Editing a minibinder against a PA2169 family four-helix-bundle protein

The helical surface of this PA2169 family four-helix-bundle protein mixes small and medium nonpolar side chains with acids and bases. A binder, here an 80-residue minibinder, has to cover the nonpolar groups without leaving their charged neighbours cut off from water and unpaired. All structures and binding outcomes below are computed predictions, not experimental measurements.

Target sequence: MKTRDPSTIALRDLITICEDAAAGLRAAAGRVHNADIREALARQAHCRVSCAEELRLLVEARGDTSPPGGTAVGTAHRGWMDVRAAFEADDPAIVVECLRGEQSALERFEGALAYVDEEAGAVILRALDGMRAFRESLLAMEAVALHAHRQEVRREELVEAHARDLHEEHRPG

Starting binder: MKKKKIKVIKAEKVPFNNSSDDIEVLKLTLEDGTVAYAVVDEDGIGSSSATSLDDLKDKVVEAEYSPNGKEAYLYDILED

The two are predicted to dock like this:
Amino acid sequence: MKTRDPSTIALRDLITICEDAAAGLRAAAGRVHNADIREALARQAHCRVSCAEELRLLVEARGDTSPPGGTAVGTAHRGWMDVRAAFEADDPAIVVECLRGEQSALERFEGALAYVDEEAGAVILRALDGMRAFRESLLAMEAVALHAHRQEVRREELVEAHARDLHEEHRPG
Amino acid sequence: MKKKKIKVIKAEKVPFNNSSDDIEVLKLTLEDGTVAYAVVDEDGIGSSSATSLDDLKDKVVEAEYSPNGKEAYLYDILED
Repeated sequence: MKTRDPSTIALRDLITICEDAAAGLRAAAGRVHNADIREALARQAHCRVSCAEELRLLVEARGDTSPPGGTAVGTAHRGWMDVRAAFEADDPAIVVECLRGEQSALERFEGALAYVDEEAGAVILRALDGMRAFRESLLAMEAVALHAHRQEVRREELVEAHARDLHEEHRPG
Repeated sequence: MKKKKIKVIKAEKVPFNNSSDDIEVLKLTLEDGTVAYAVVDEDGIGSSSATSLDDLKDKVVEAEYSPNGKEAYLYDILED
């Protein structure tokens, strides 16, 4: 049985997190109604694929070409797995699930720094900077989605009030 | 975390790729150091007509905090 180096185990965990994030982001982009949010999520999915590839090059340079996978890291990805499983969610709910996934991923990236050398650490730190920026973008997306939801509720209330006024005008008298 | 009334100490515009240009996103720093995000449209923010950063400084807002307690979502600006 081949025993993996702790650094390689940590890096492969992050690769799987990036791949799950990319899949979750693609799923979220396919469900959201706001086109600007959809585009931002899809773009970040591509960024996560690129991050995974960069991390895979680190692992390969260290002599480990084993394919990604296994259940050893499954619990670390629960947030992004929830995004993939969400049905019937509106835009605010979808973005909230992305926030949970990203927070979980951030914590795992931060934790991996304890197990890696300076070269891999620099890659992880750059990824963290991008992930923190994306998390702020998700918060802005949530505000936009909530605003759109409130405007829809207000519009429905005005339509109902107008409909009541029309019914009262058409009543006998 | 529940809704909380708290003062805004800083407001700044956030770049958000909004194709319609009918809204802007503001990043608000609250007096406890947390950040809230708000959308400004033609009617202002929530029930308030405030549309400028100077209008928001020192205003009290009603915000709901995220589960981690580091970010908040603006629900309304409370008048005097």

Each round edits the reference, meaning the best binder so far, and is compared with it.

Round 1. Carrying isoleucine 23 to tyrosine, alanine 38 to valine and leucine 74 to isoleucine, the binder forms a stronger predicted interaction than the starting design. On strand 2, Ile23 only grazes target Val144, whereas Tyr23 rests against it and hydrogen-bonds to target Asp36. Val38 brushes target Ala143, and position 74 loses its backbone hydrogen bond to target Arg150. A hydroxyl-tipped ring plausibly suits the boundary between nonpolar and acidic surface, though no edit is isolated. All three carry forward.

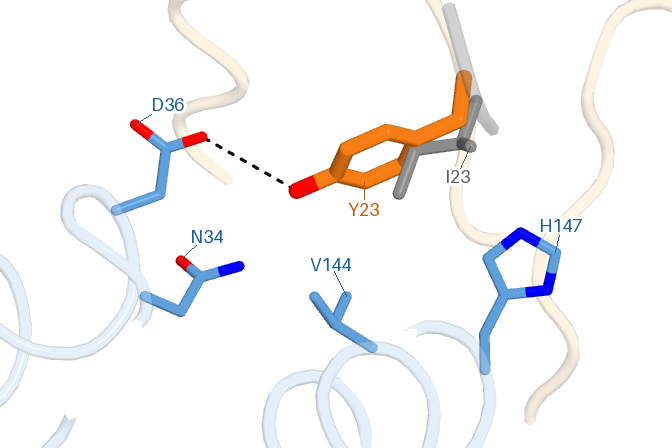
Isoleucine 23 to tyrosine near target Asp36 and Val144, with the old side chain gray, the new one orange and target residues blue. In every panel, a dashed line is a polar contact in that particular model; only those that persist from model to model count as bonds in the text.

Round 2. Lysine 70 to arginine, glutamate 71 to lysine and tyrosine 73 to aspartate are together predicted to be affinity-neutral. The charge reversal at loop position 71 trades a salt bridge with target Arg135, and packing against target Leu139, for a bridge with target Glu142. Position 73 gives up its own contacts with that glutamate, and position 70 stays unengaged. Gains and losses may cancel, and the reference stands.

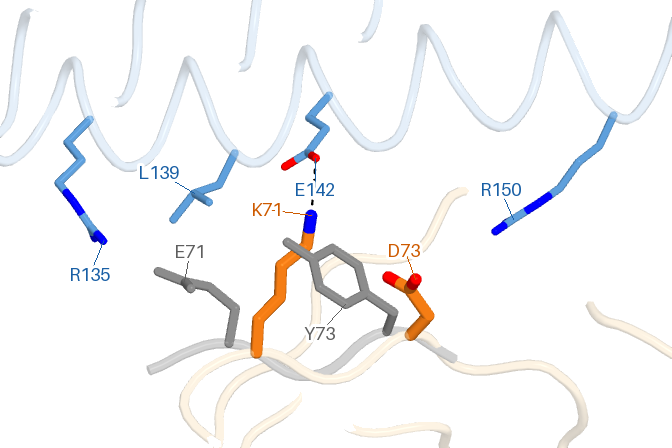
Glutamate 71 to lysine and tyrosine 73 to aspartate, with target Arg135, Glu142 and Arg150.

Round 3. With aspartate 21 to glycine, lysine 70 to asparagine, glutamate 71 to alanine and tyrosine 75 to arginine, the binder is predicted to bind more tightly. It shifts on the target: Asn70 meets target Leu139, and Ala71, without the old salt bridge, lies against target Glu142 and Ala143. Binder Glu64 now pairs with target Arg150, and binder Ser66 replaces Tyr73 in bonding to target Glu142. Gly21 makes no lasting contact, while Arg75 puts a like charge near target Arg150. A smaller, uncharged pair at 70 and 71 may let the loop settle closer. All four edits enter the reference.

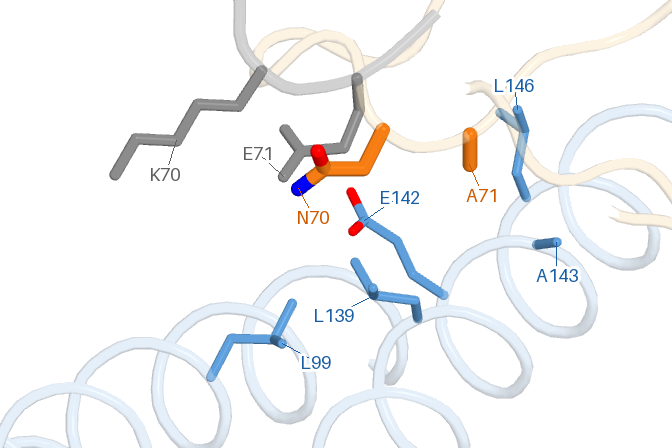
Glutamate 71 to alanine and lysine 70 to asparagine, with target Leu139, Glu142 and Ala143.

Round 4. Judged against the reference, the valine 61 to isoleucine variant has a firmer modelled hold. Neither side chain at this strand 4 position steadily touches the target, so direct contact does not explain the gain. Binder Tyr73 newly leans on target Leu146, which suggests an indirect effect. The edit is kept.

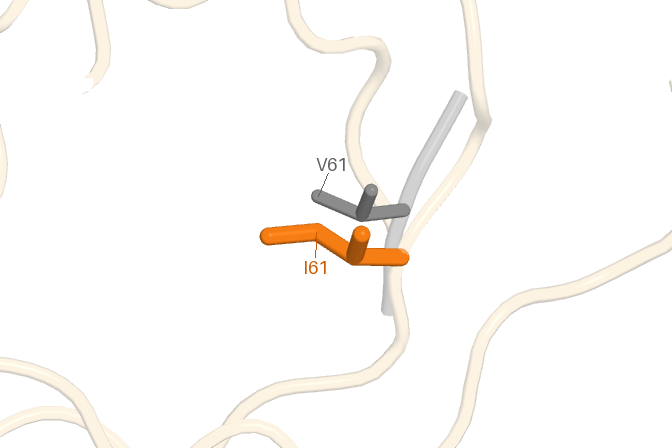
Valine 61 to isoleucine, with no target residue close enough to draw.

Round 5. Carrying lysine 27 to leucine, tyrosine 37 to lysine, asparagine 68 to glutamine and arginine 75 to tyrosine, the binder forms a weaker predicted interaction. On strand 3, Lys37 replaces the tyrosine's hydrogen bond and packing at target Glu136 with a salt bridge. Leu27 makes no steady contact, and Gln68 loses the loop's hydrogen bond to target Glu142. These losses may outweigh both the new bridge and the removal of repulsion at position 75. The reference stays.

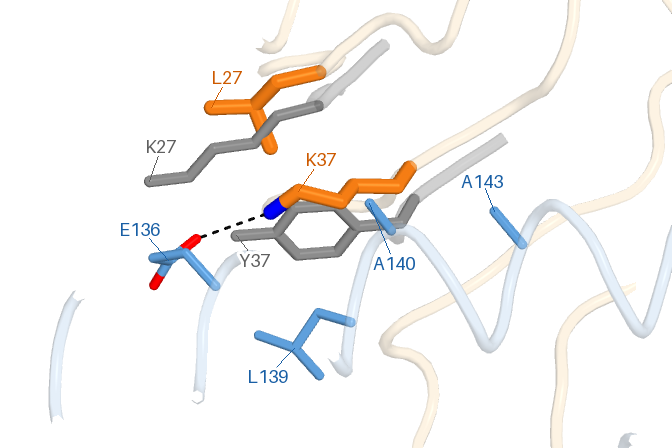
Tyrosine 37 to lysine and lysine 27 to leucine, with target Glu136, Leu139 and Ala140.

Round 6. Tyrosine 37 to phenylalanine, glutamate 64 to arginine and asparagine 70 to glutamine are computed to be strongly affinity-reducing. Phe37 still packs but cannot hydrogen-bond to target Glu136, and Arg64 on strand 4 forfeits the bridge to target Arg150. Gln70 leaves target Leu139 to bond with target Arg135. The binder shifts, and its Ser66 and Asn68 release target Glu142. Lost polar pairing is a likely cause, and nothing is kept.

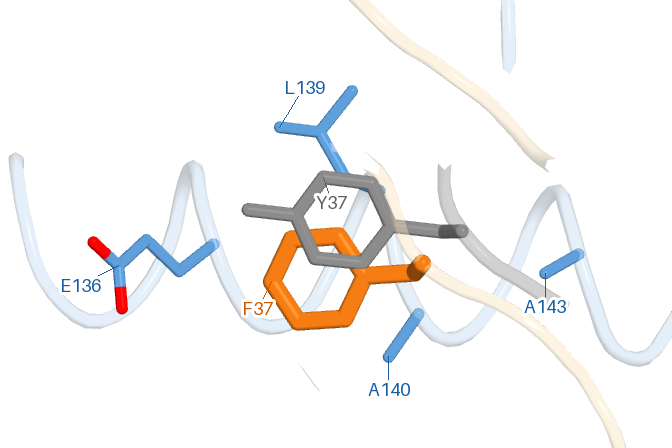
Tyrosine 37 to phenylalanine, with target Glu136, Leu139 and Ala140.

Round 7. With asparagine 70 to aspartate, alanine 72 to threonine and tyrosine 73 to histidine, the binder is expected to bind far less tightly. On strand 5, Tyr73 spans target Leu146, His147 and Arg150 and hydrogen-bonds to target Gln151; the smaller histidine reaches only the leucine. Asp70 leaves target Leu139, Thr72 merely skims target Glu142, and both loop hydrogen bonds to that glutamate disappear. The edits are dropped.

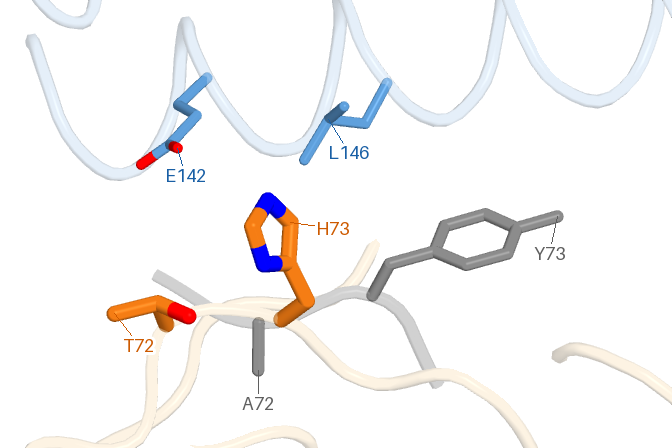
Tyrosine 73 to histidine and alanine 72 to threonine, with target Glu142 and Leu146.

Round 8. The variant with serine 19 to proline, valine 38 to tyrosine and valine 39 to serine has a far looser predicted hold than the reference. It cannot be placed reliably on the target, so its contacts are unknown. In the reference, which stands, Ser19 bonds to target Asp36 and Val39 on strand 3 covers target Ala143, Val144 and His147. A small polar serine may suit that largely nonpolar patch poorly.

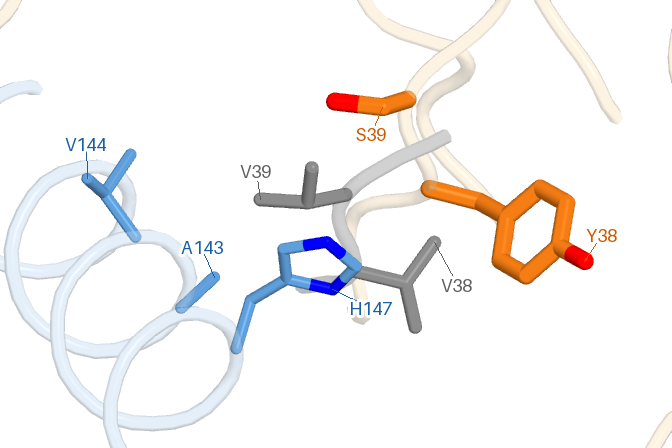
Valine 39 to serine and valine 38 to tyrosine, laid onto the reference pose beside target Ala143, Val144 and His147.

Round 9. Carrying tyrosine 23 to phenylalanine, glutamate 64 to leucine and asparagine 70 to isoleucine, the binder forms a much weaker modelled interaction. Packing against target Val144 and Leu139 survives, but Phe23 cannot hydrogen-bond to target Asp36, nor can Leu64 pair with target Arg150. Binder Asn68 also releases target Glu142. Nonpolar contact alone seems insufficient here, and the reference is unchanged.

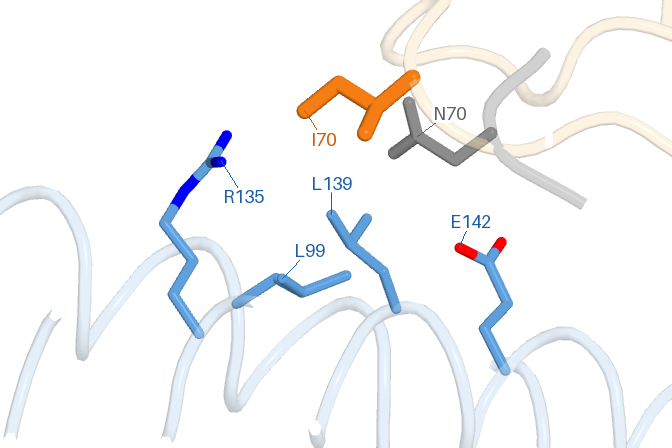
Asparagine 70 to isoleucine, with target Leu99, Arg135 and Leu139.

Round 10. Glutamate 64 to tyrosine is predicted to be strongly affinity-reducing. The carboxylate that pairs with target Arg150 is gone, and no dependable binding geometry emerges. Because the edit stands alone, it points to that salt bridge as an anchor, although the ring's bulk could also contribute. Glu64 stays.

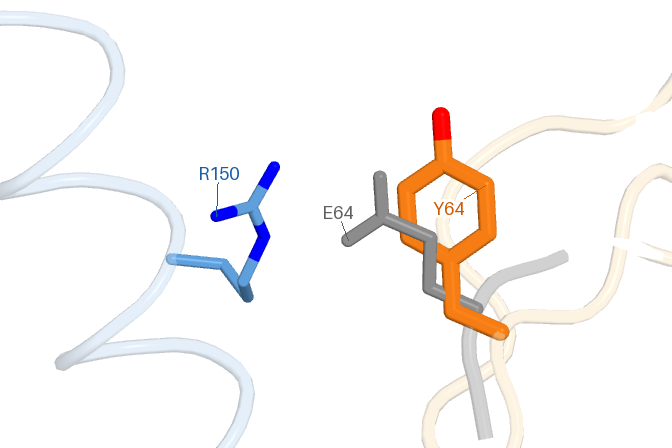
Glutamate 64 to tyrosine, laid onto the reference pose beside target Arg150.

Round 11. With tyrosine 37 to histidine, valine 39 to histidine, aspartate 41 to asparagine and glutamate 64 to aspartate, the binder is predicted to bind much less tightly. It docks differently, with the histidines against target Glu110, Gly111, Ala114 and Tyr115. Asn41 loses the hydrogen bonds to target His147 and Gln151, and Asp64 sits near the like charge of target Glu118. The altered strand 3 probably no longer fits its original site. No edit is retained.

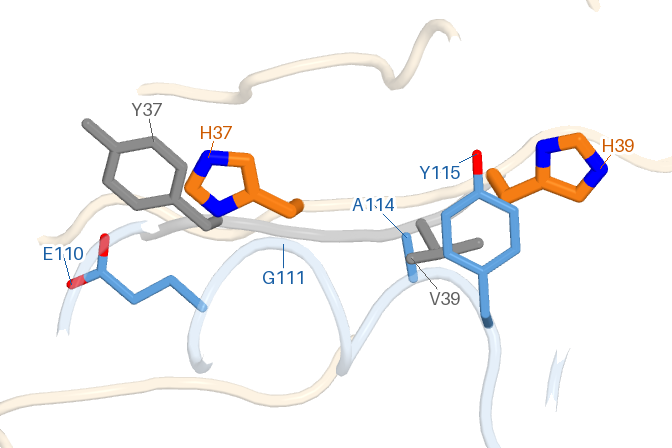
Tyrosine 37 to histidine and valine 39 to histidine, with target Glu110, Gly111, Ala114 and Tyr115.

Round 12. Judged against the reference, the serine 19 to proline variant's computed hold is neither firmer nor looser. The loop loses both its backbone and side-chain hydrogen bonds to target Asp36, so these appear dispensable. The loss in round 8 therefore probably involves position 38 or 39. The reference keeps its serine.

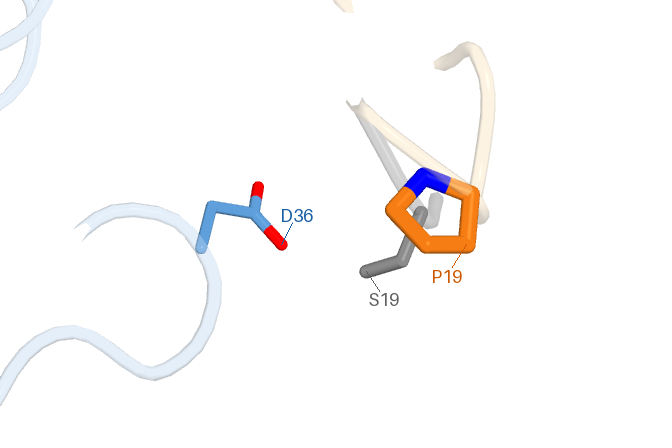
Serine 19 to proline, with target Asp36.

Round 13. Carrying aspartate 41 to serine, asparagine 68 to arginine and tyrosine 73 to phenylalanine, the binder forms a far weaker predicted interaction. The short Ser41 loses the hydrogen bonds to target His147 and Gln151. Phe73, lacking a hydroxyl, also releases that glutamine and lies against target Val96, Glu142 and Leu146. Arg68 exchanges a bond to target Glu142 for likely repulsion from target Arg100. The reference stands.

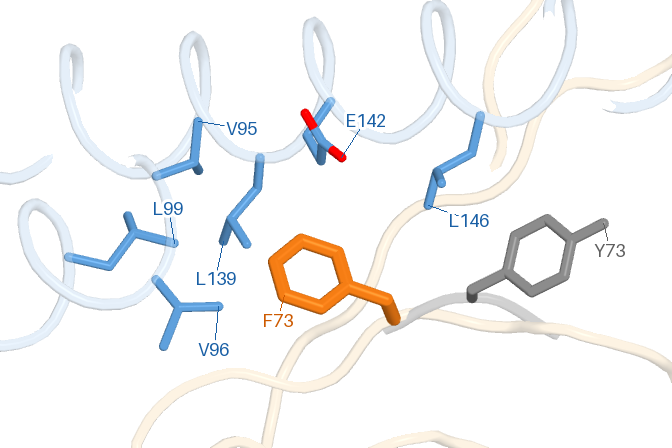
Tyrosine 73 to phenylalanine, with target Val96, Glu142 and Leu146.

Round 14. Asparagine 18 to tyrosine, serine 66 to arginine, asparagine 70 to tyrosine and tyrosine 73 to leucine are modelled as strongly affinity-reducing. Tyr18 gains packing against target Asp36 and Val144, and Arg66 forms a salt bridge with target Glu142. However, Tyr70 moves from target Leu139 to Arg135, and Leu73 retains only target Leu146. Binder Phe16 and Glu64 lose target Val144 and Arg150, respectively. The added bulk may displace more useful contacts, and the edits are dropped.

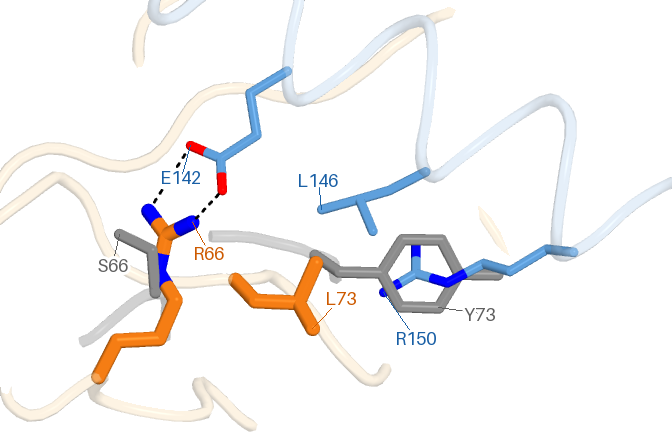
Tyrosine 73 to leucine and serine 66 to arginine, with target Glu142, Leu146 and Arg150.

Round 15. With tyrosine 23 to proline, asparagine 70 to phenylalanine and alanine 71 to aspartate, the binder is expected to bind far less tightly. Proline, generally ill suited to strands, gives up target Asp36 and Val144. Phe70 moves to target Gln103, while Asp71 brings negative charge beside target Glu142, which may explain why binder Ser66 lets go there. The bridge from binder Glu64 also breaks. Nothing carries forward.

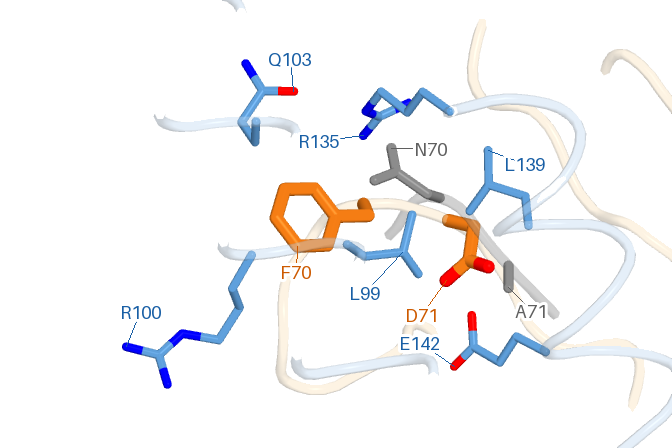
Asparagine 70 to phenylalanine and alanine 71 to aspartate, with target Gln103, Leu139 and Glu142.

Round 16. The aspartate 41 to glutamate variant's predicted hold is about as firm as that of the reference. The longer acid keeps the hydrogen bonds to target His147 and Gln151 and adds packing against the histidine. This strand 3 position apparently accepts either length, and the reference stays.

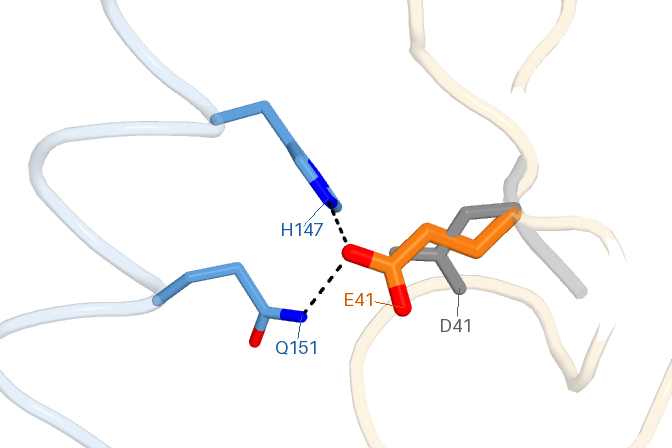
Aspartate 41 to glutamate, with target His147 and Gln151.

The best design combines the edits of rounds 1, 3 and 4, and its predicted binding is far better than that of the starting binder.

Final binder: MKKKKIKVIKAEKVPFNNSSGDYEVLKLTLEDGTVAYVVVDEDGIGSSSATSLDDLKDKVIEAEYSPNGNAAYIRDILED

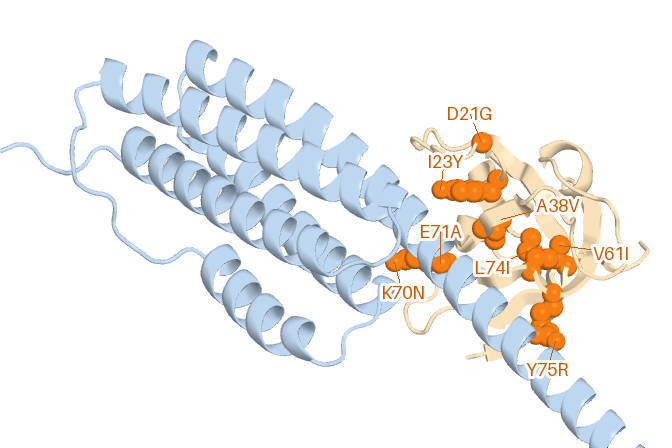
The final complex, with the target pale blue, the binder pale orange and side chains that differ from the start as orange spheres.

The predictions favor a nonpolar centre, with binder Phe16, Val25 and Val39 covering the patch around target Ala140, Ala143 and Val144. Around it, they favor tyrosines at binder positions 23, 37 and 73, which pack while hydrogen-bonding to target Asp36, Glu136 and Gln151, respectively. They also favor a compact, uncharged binder loop: Ser66 and Asn68 bond to target Glu142, while Asn70 and Ala71 cover target Leu139 and Ala143. These preferences are inferred from contacts and grouped edits. Single edits support glutamate at 64 opposite target Arg150, isoleucine at 61 and either acid at 41, while Ser19 appears replaceable.

The predictions argue against removing the charge at binder position 64, stripping the tyrosine hydroxyls, making position 39 polar, or adding bulk or poorly matched charge to the loop from 66 to 71.